The target is a bacterial 4'-phosphopantetheinyl transferase domain-containing protein.

Target sequence: MALVYLRELDSATKFAIWKIEESAEELLSKLQLDDNEKERLRNLSKGKRTLHWLATRVLLRYLLQTDEYIHCPSDSNGKPYLPDYPYKVSLTHSFDYAGVMLSTKGECGMDLEIVKDKVLRIKEKFLKPNELTFISTEQEILQLYACWCAKEAVYKLQGNKGVSFLHDMTIRPFNYKAQGVMTLDLHKDGKTSTFQVYYEQFQNYMLGYAVG

Starting minibinder sequence: VFFDDDDDAIDNISDSFVRFFLQFFLGVEPSYDDFDDDISAALNKLYSRAKRTGDLPLFYYVFLDR

In silico complex, binder last:
């Protein structure tokens, strides 16, 4: 079974993770695609990128519980939307997994990342010095990825270009646990918006998600 | 061209890292669509910038994880 995680946060919001074990042909057989989608699929690189695109659409179809064609275009900023459904949507993928989040409460953002030590070389590029002070030395890589996924989830949720992780987003201090919540302040255009961003370890991956 | 379309390394590259570094190094407004951009073209732009600015060690560390 390719569905490996399903969470219904409430009546308005759910997400799921799909383990990609199928061939591209098997995934494609579960989908109805229009000509534009077929052209886009031909332009993707071979290998996992094709599998990621197909698996996110298969998972989306599963969550929408439909046998009909699903129209999922992108807006002028490249953010996906569902004009025929009351849901806002976020898509993500990393290595062996695809993820989809749906919400009727507002915009949502979800990010799934395989945990690698490369984040150590970039921590100062996306976290301020005062944010770095709360990062655990014992679980540094995991907490850095929790912060990364949180900023990425809010970036996807808020939908505008020109937002800097380092300058426009500030995570308030928190103690890392295998799952938890952090508070993220987004400052843009003279306003501050505050988000609760949930995170959890999922095998050797970090998952972050938020609803606006 | 440092990456071509068939390079297996492309399969293991985080779209979020590519989008982040496009904005950070090049001032390009990133797409929100995880599948929208030609990743090999984006990586080659980042490579060329890193080569020009002396940042190839960082580029290799972030993007060439085997």
């Amino acid at each position: 079974m390719a569905l490996v995680y399903l969470r219904e946060l409430d009546s308005a919001t759910k997400f799921a993770i799909w383990k990609i074990e199928e061939s591209a042909e098997e995934l494609l057989s579960k989908l109805q695609l229009d000509d534009n989608e077929k052209e886009r699929l031909r332009n993707l690189s071979k290998g996992k990128r094709t599998l990621h695109w197909l698996a996110t659409r298969v998972l989306l179809r599963y969550l929408l519980q439909t046998d009909e064609y699903i129209h999922c275009p992108s807006d002028s900023n490249g953010k996906p939307y569902l004009p025929d459904y009351p849901y806002k949507v976020s898509l993500t993928h990393s290595f062996d997994y695809a993820g989809v989040m749906l919400s009727t409460k507002g915009e949502c953002g979800m990010d799934l990342e395989i945990v690698k030590d490369k984040v150590l070389r970039i921590k100062e590029k996306f976290l301020k010095p005062n944010e770095l002070t709360f990062i655990s030395t014992e679980q540094e890589i995991l907490q850095l990825y929790a912060c990364w996924c949180a900023k990425e989830a809010v970036y996807k949720l808020q939908g505008n270009k020109g937002v800097s992780f380092l300058h426009d987003m500030t995570i308030r201090p928190f103690n890392y646990k295998a799952q938890g919540v952090m508070t993220l302040d987004l400052h843009k255009d003279g306003k501050t918006s505050t988000f609760q961003v949930y995170y959890e370890q999922f095998q050797n991956y970090m998952l972050g998600y938020a609803v606006g | 061209v440092f990456f071509d379309d068939d390079d297996d390394a492309i399969d293991n590259i985080s779209d979020s890292f590519v989008r982040f570094f496009l904005q950070f190094f090049l001032g390009v407004e990133p797409s929100y669509d995880d599948f929208d951009d030609d990743i090999s073209a984006a990586l080659n732009k980042l490579y060329s910038r890193a080569k020009r600015t002396g940042d190839l060690p960082l580029f290799y560390y972030v993007f060439l994880d085997r």

Every complex described here was modelled, so the structures and the binding outcomes are predictions rather than measurements.

## Step 1: L58S

The first replacement was L58S, in the binder's third helix, where Leu58 only grazed the target's Arg121, Ile122 and Lys125. Predicted binding was far weaker, and the starting design remained the incumbent. The variant could not be placed reliably on the target. Such light contacts hardly explain this; the leucine may have helped hold the binder's own helices together, which a small polar serine would do poorly.

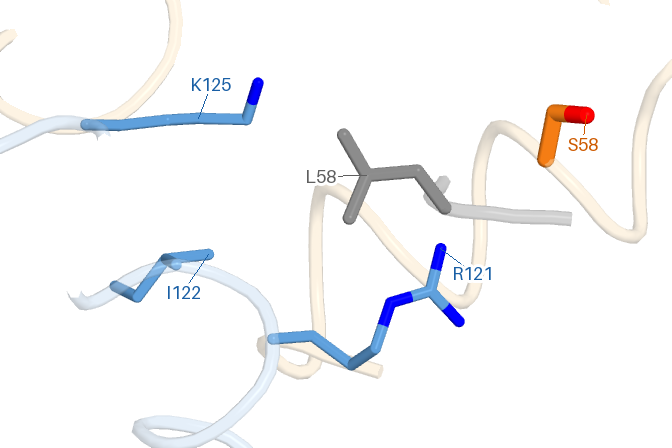
L58S laid onto the earlier design's pose, with the old side chain in gray, the new one in orange and the target's Arg121, Ile122 and Lys125 in blue. These views use one predicted model apiece and draw its polar contacts as dashes; some don't hold up in repeat predictions, and the text doesn't count them.

## Step 2: N12E

The binder's loop residue Asn12 rested against the target's Phe95. With N12E, predicted binding was essentially unchanged, and the incumbent stayed. Glu12 leaned on the same ring, suggesting that this contact tolerated extra length and a negative charge.

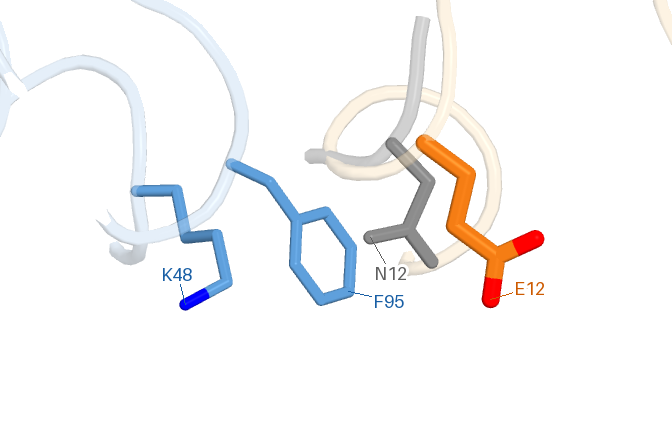
N12E with the target's Lys48 and Phe95.

## Step 3: Y61E

Y61E replaced a tyrosine in the binder's third helix that lay against the target's Lys118 and Arg121 and hydrogen-bonded to the backbone of Asp117. Predicted binding was stronger, and the variant became the incumbent.

Glu61 stayed against Arg121 and formed a salt bridge with it. A flexible polar side chain that accepts hydrogen bonds from the arginine probably suited this spot better than a bulky ring. The gain came despite the like charge of Asp117 nearby and some lost contacts at the binder's Tyr32 and Asp34.

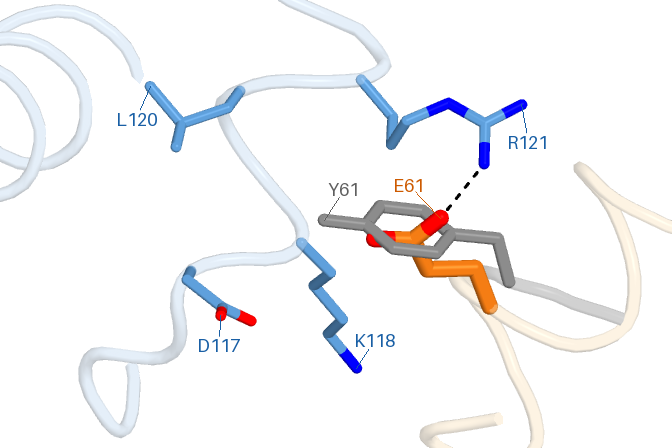
Y61E with the target's Asp117, Lys118, Leu120 and Arg121.

## Step 4: F17H/F20L/D33R

This step made F17H/F20L/D33R. In the binder's first helix, Phe17 sat against the target's Lys118, Ile122 and Trp148, and Phe20 against Lys125, Phe126, Trp148 and Phe165. The binder's loop residue Asp33 had no consistent partner in this model.

Predicted binding became much weaker, and the variant was dropped. No credible complex emerged. A polar histidine and a smaller leucine may have filled the hydrophobic patch poorly, but the charge reversal at position 33 could also have contributed.

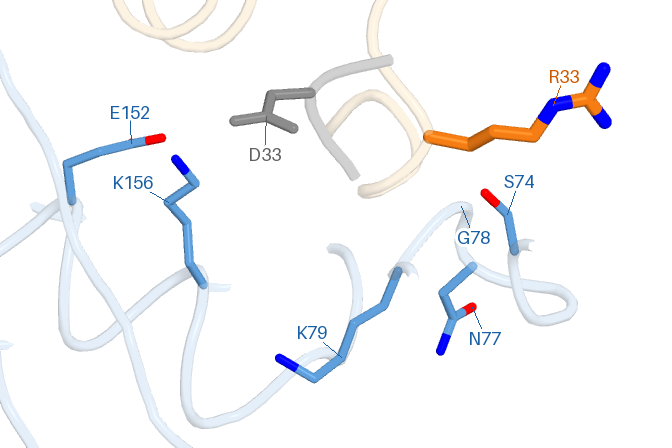
D33R laid onto the earlier pose, near the target's Asn77, Gly78, Lys79 and Lys156.

## Step 5: S14F/E61R/V62T

Before S14F/E61R/V62T, the binder's Ser14 hydrogen-bonded to the target's Glu113, Glu61 paired with the target's Arg121, and the backbone of Val62 bonded to the target's Lys118. The combination gave far weaker predicted binding and was discarded.

The model found no dependable placement. Phenylalanine lacks serine's hydroxyl, and an arginine at position 61 would face another positive charge. Either is a plausible cause, though no replacement was isolated.

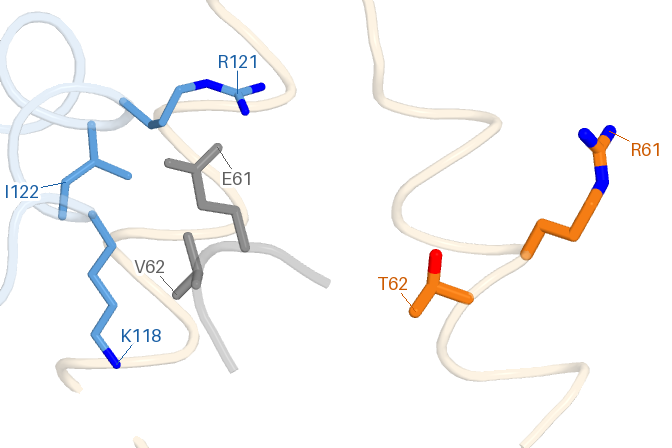
E61R and V62T laid onto the earlier pose, with the target's Lys118, Arg121 and Ile122.

## Step 6: S31E

S31E altered a binder loop residue that brushed the target's Asn77, Gly78 and Lys161. Predicted binding was weaker, so the incumbent held. Glu31 found no lasting partner, while the binder's Asp33 settled against the target's Gly78. These small shifts do not explain the result, although more negative charge may have disturbed an already acidic loop.

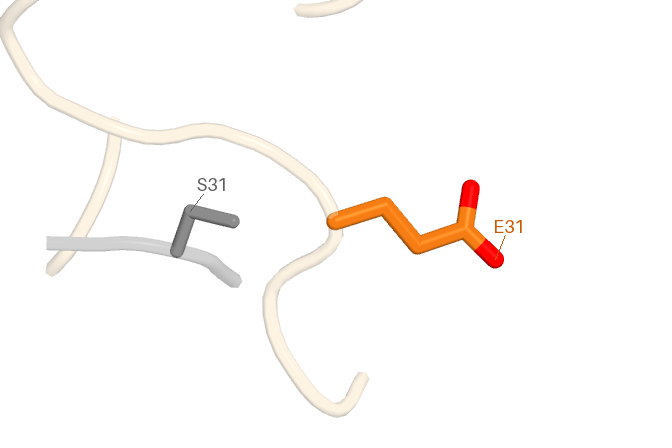
S31E with the old binder laid onto the new pose and no target residue near enough to draw.

## Step 7: D11E/R19S/F24K

Next came D11E/R19S/F24K. The binder's loop residue Asp11 touched the target's Lys48 and bonded to its backbone. In the first helix, Arg19 formed a salt bridge with the target's Glu152 and lay against Tyr155, while Phe24 rested on the target's Lys125.

Much weaker predicted binding ruled the variant out. It had no trustworthy pose, so the cause is uncertain. Serine probably could not reach the arginine's partners, and Lys24 may have been repelled by the target's Lys125.

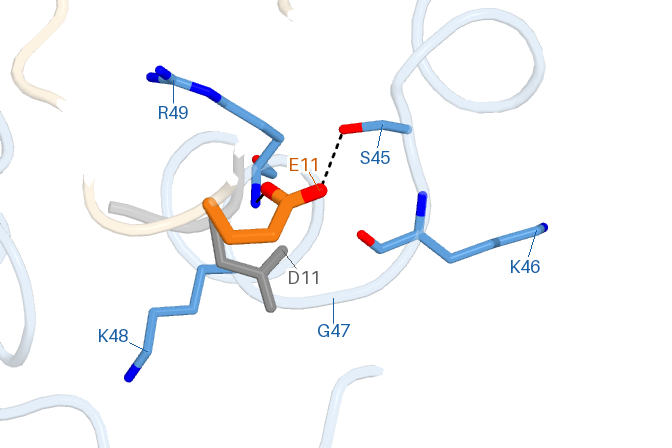
D11E beside the target's Ser45, Lys46, Gly47, Lys48 and Arg49.

## Step 8: N12S/S14F/Q23L

N12S/S14F/Q23L changed polar residues in and just before the binder's first helix. Asn12 bonded to the target's Lys48 and touched Phe95, Ser14 bonded to the target's Glu113, and Gln23 to the backbone of the target's Val163.

Predicted binding was far weaker, and the incumbent stayed. Again the binder could not be positioned with confidence. S14F also featured in step 5, which casts suspicion on a large ring beside Glu113 without proving it responsible.

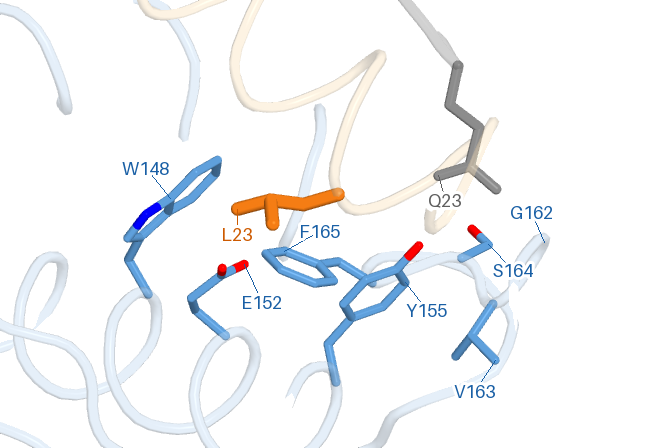
Q23L laid onto the earlier pose, near the target's Tyr155, Gly162, Val163 and Phe165.

## Step 9: D36M/D55E/P57D

D36M/D55E/P57D spanned the binder's central loop and third helix. Asp36 formed a salt bridge with the target's Arg40 and touched Leu44, whereas Asp55 and Pro57 had no regular contact with the target. Predicted binding came out stronger, and all three replacements passed into the new incumbent.

Met36 bonded through its backbone to the target's Arg49, Asp57 just reached the target's Arg121, and Glu55 remained out of contact. The binder's Ile10, Phe25 and Asp34 gained contacts with the target's Arg49, Lys125 and Leu91, respectively, while the binder's Ser16 lost the target's Trp148. Since the new side chains did little directly, the binder may simply have seated better overall. No single replacement can take the credit.

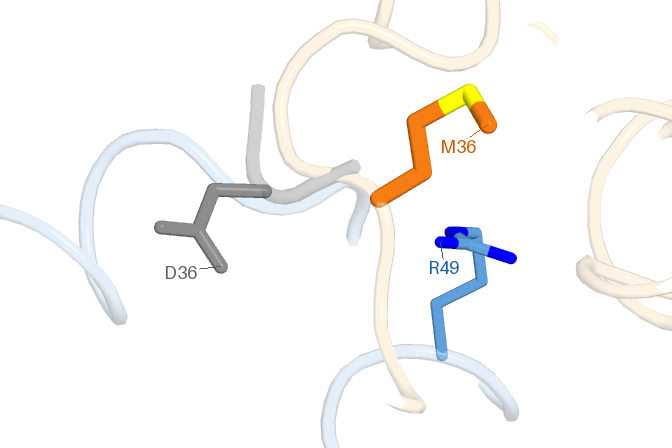
D36M with the target's Arg49, the old binder laid onto the new pose.

## Step 10: F17E/Y32E/V62Y

F17E/Y32E/V62Y involved the binder's Phe17, against the target's Lys118, Ile122 and Trp148, and Val62, whose backbone bonded to the target's Lys118. The binder's loop residue Tyr32 paired backbone to backbone with the target's Asn77 and nestled among Asn77, Lys79, Tyr155 and Lys156. Predicted binding was much weaker, and nothing was carried forward.

Glu17 formed a salt bridge with Lys118 but sat near the target's acidic Glu113. Glu32 touched only the target's Gly78, and Tyr62 lay against Lys118 and Ile122. The binder's Phe21 and Phe25 also left the target's Lys125. The new salt bridge probably could not repay so much lost aromatic packing.

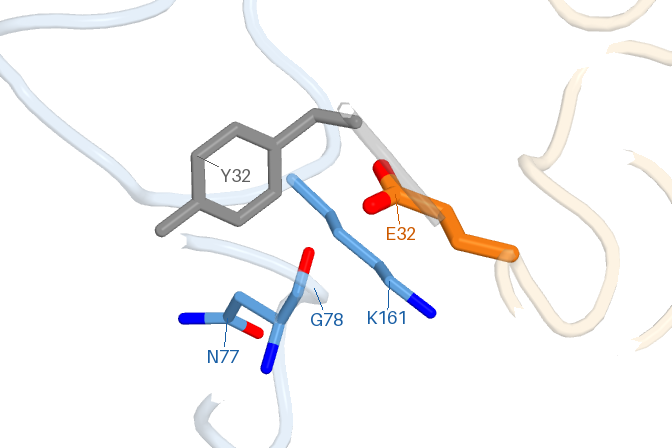
Y32E with the target's Asn77, Gly78 and Lys161, the old binder laid onto the new pose.

## Step 11: F25Y

F25Y added a hydroxyl to a ring in the binder's first helix that rested on the target's Lys125. It made no real difference to predicted binding and was not kept. Tyr25 only skimmed the lysine, so close packing here seemed to matter little.

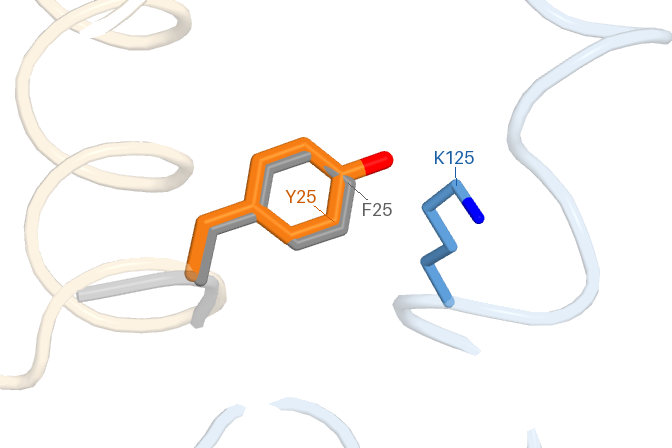
F25Y with the target's Lys125.

## Step 12: R19W/Q23M/Y32D

Going into R19W/Q23M/Y32D, the binder's Arg19 engaged the target's Glu152 and Tyr155, and Gln23 lightly touched the target's Val163. Tyr32 occupied its site among the target's Asn77, Lys79, Tyr155 and Lys156. The variant's predicted binding was far weaker, leaving the incumbent in place.

No convincing complex was obtained. As in step 10, an acid had displaced the ring at position 32 and presumably could not fill its site, though the bulky Trp19 may share the blame.

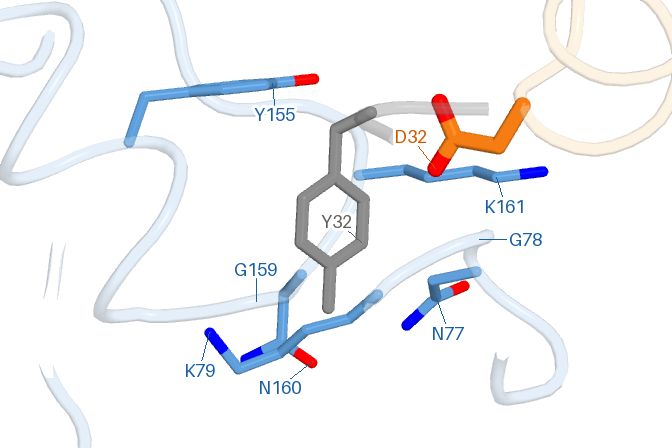
Y32D laid onto the earlier pose, with the target's Asn77, Lys79, Tyr155 and Lys161.

## Step 13: D15A/F17Y/Y32F

In D15A/F17Y/Y32F, the binder's helical Asp15 had been pairing with the target's Arg49 and hydrogen-bonding to His93. Phe17 lay against the target's Lys118, Ile122 and Trp148, and Tyr32 in the site beside the target's Asn77. Predicted binding was weaker, and the set was rejected.

Ala15 made no stable contact. Tyr17 kept the old packing and added a hydrogen bond to the target's Tyr145, while Phe32 kept the tyrosine's contacts and also reached the target's Gly159, Asn160 and Lys161. Losing the aspartate is the most visible cost, but the hydroxyl changes cannot be cleared.

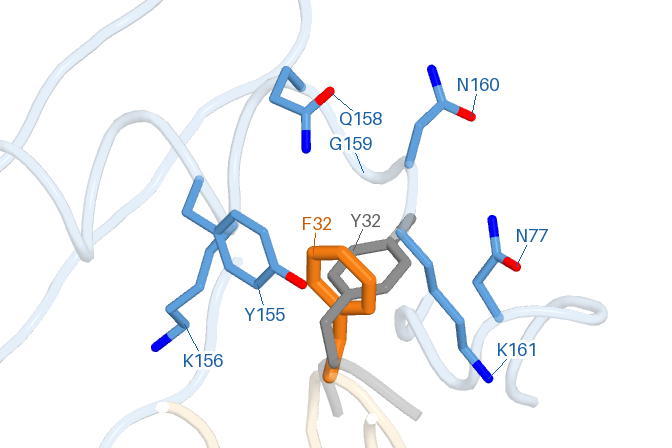
Y32F with the target's Asn77, Tyr155, Lys156 and the stretch from Gln158 to Lys161.

## Step 14: S16P/R19K/Y32F

S16P/R19K/Y32F began with the binder's Ser16 bonded to the target's Glu113 and touching Glu152. Arg19 engaged the target's Glu152 and Tyr155, and Tyr32 sat beside the target's Asn77. Far weaker predicted binding followed, so the incumbent remained.

Pro16 merely grazed the target's Glu113 and Trp148, Lys19 had no persistent partner, and Phe32 lacked the backbone bond to Asn77. The binder's Asp15 and Asp65 also lost contacts. Proline has neither a hydroxyl nor a backbone NH, and may have unsettled the start of the helix.

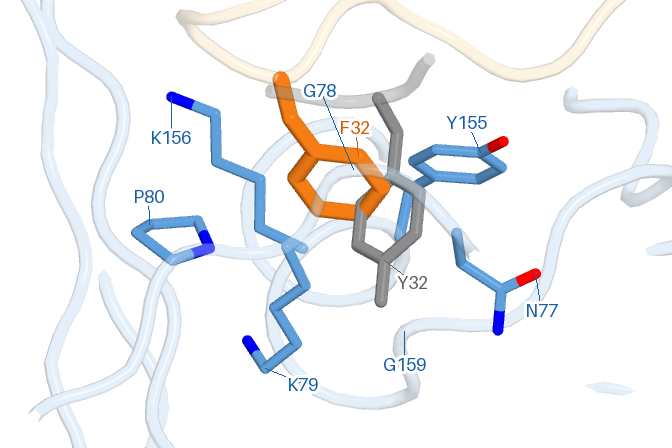
Y32F with the target's Asn77, Lys79, Tyr155 and Gly159.

## Step 15: D5V/D11N/E61Q

D5V/D11N/E61Q removed negative charges from the binder. Asp5 brushed the target's Asn43 and Ser45, Asp11 touched the target's Lys48, and Glu61 paired with the target's Arg121. Predicted binding stayed about level, and the incumbent was retained.

Val5 made no regular contact, and Asn11 lay against the target's Gly47 and Lys48, bonding to the lysine's backbone. Gln61 still touched Arg121 and hydrogen-bonded to it. The benefit in step 3 therefore may not have required a full charge.

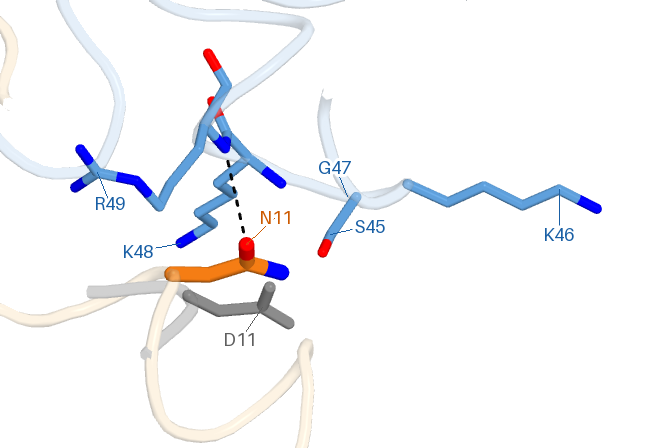
D11N with the target's Ser45, Lys46, Gly47, Lys48 and Arg49.

## Step 16: F24E/F35V/I39L

Before F24E/F35V/I39L, the binder's Phe24 rested on the target's Lys125, and Ile39, in the second helix, on the target's Arg49. The loop residue Phe35 lay among the target's Leu44, Arg49, His52, Trp53 and His93, with a backbone bond to Arg40. Predicted binding was about the same, and the variant was not adopted.

Glu24 bonded to the target's Ser164, Leu39 kept the Arg49 contact, and Val35 hardly reached Arg49. The binder's Asp15 and Arg19 lost their salt bridges, while Arg19, Gln23 and Glu29 gained contacts at the target's Tyr155 or Gly162. The gains may have offset the losses, but the contacts do not readily explain this tolerance.

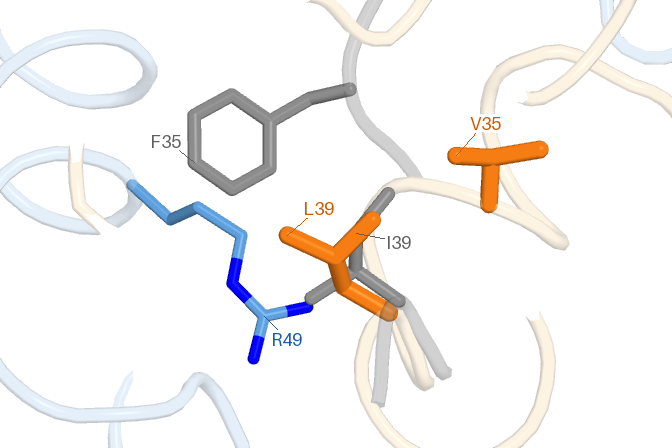
F35V and I39L with the target's Arg49, the old binder laid onto the new pose.

## Step 17: I10L

The binder's loop residue Ile10 lay against the target's Ser45 and Arg49. I10L left predicted binding much as it was and was set aside. Leu10 touched both residues more lightly, suggesting that the exact branching mattered little.

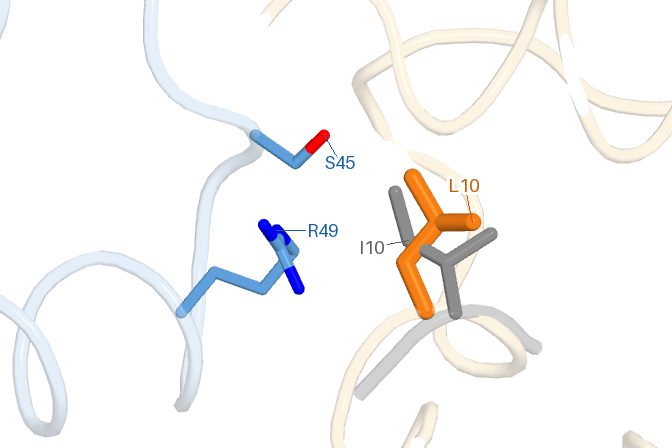
I10L with the target's Ser45 and Arg49.

## Step 18: S16N/F24E/D65L

S16N/F24E/D65L changed the binder's Ser16, which engaged the target's Glu113 and Glu152, and Phe24, which rested on the target's Lys125. Asp65, near the binder's C-terminus, touched the target's Lys116 and formed a salt bridge with Lys118. Predicted binding was weaker, and the incumbent stood.

Asn16 kept the serine's partners and added a bond to the target's Asp111, but the binder's Ser14 and Asp15 lost hydrogen bonds. Glu24 had no steady partner, and Leu65 scarcely met Lys118. Since F24E had been tolerated in step 16, the lost salt bridge or crowding by Asn16 seems the likelier cause.

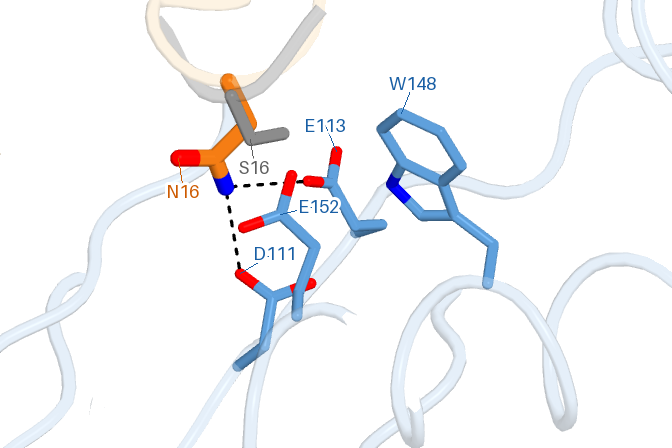
S16N with the target's Asp111, Glu113, Trp148 and Glu152.

## What the predictions favor

The best design came from step 9 and carried D36M/D55E/P57D/Y61E. Its modelled interface was confident, and its predicted binding was far stronger than that of the starting design.

Final sequence: VFFDDDDDAIDNISDSFVRFFLQFFLGVEPSYDDFMDDISAALNKLYSRAKRTGELDLFYEVFLDR

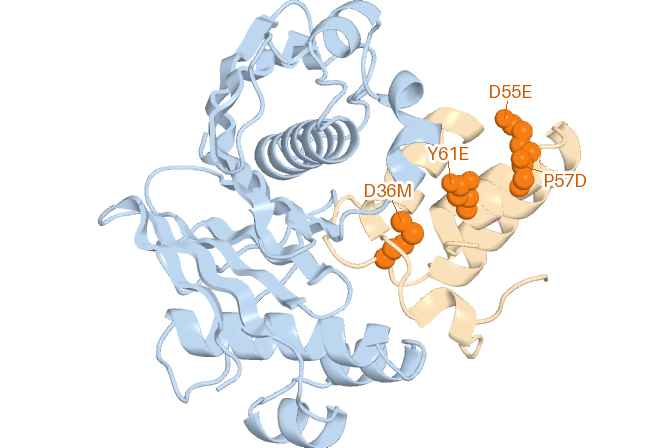
The final complex, with the target in pale blue, the binder in pale orange and the side chains that differ from the start as orange spheres.

The predictions favor aromatic rings at binder positions 17 and 20, covering the target's Ile122, Phe126, Trp148 and Phe165, and a tyrosine at position 32, between the target's Lys79, Tyr155 and Lys156. Around these, they favor small hydroxyl side chains at binder positions 14 and 16 for the target's Glu113, and arginine at position 19 near the target's Glu152. The target's Arg49 and Lys118 appear to suit aspartates at binder positions 15 and 65. These preferences rest on combined replacements, so each is tentative.

Single replacements give firmer support for leucine at binder position 58, serine over glutamate at 31, and glutamate over tyrosine at 61. At that last position, facing the target's Arg121, glutamine also seemed acceptable. Binder positions 10, 12 and 25 tolerated modest changes, and even Phe35 was replaceable in one combination.

The changes to avoid, as far as the predictions show, are acids in place of the rings at binder positions 17 and 32, bulk or proline near the target's Glu113, positive charges facing the target's Arg121 or Lys125, and a small polar residue at binder position 58.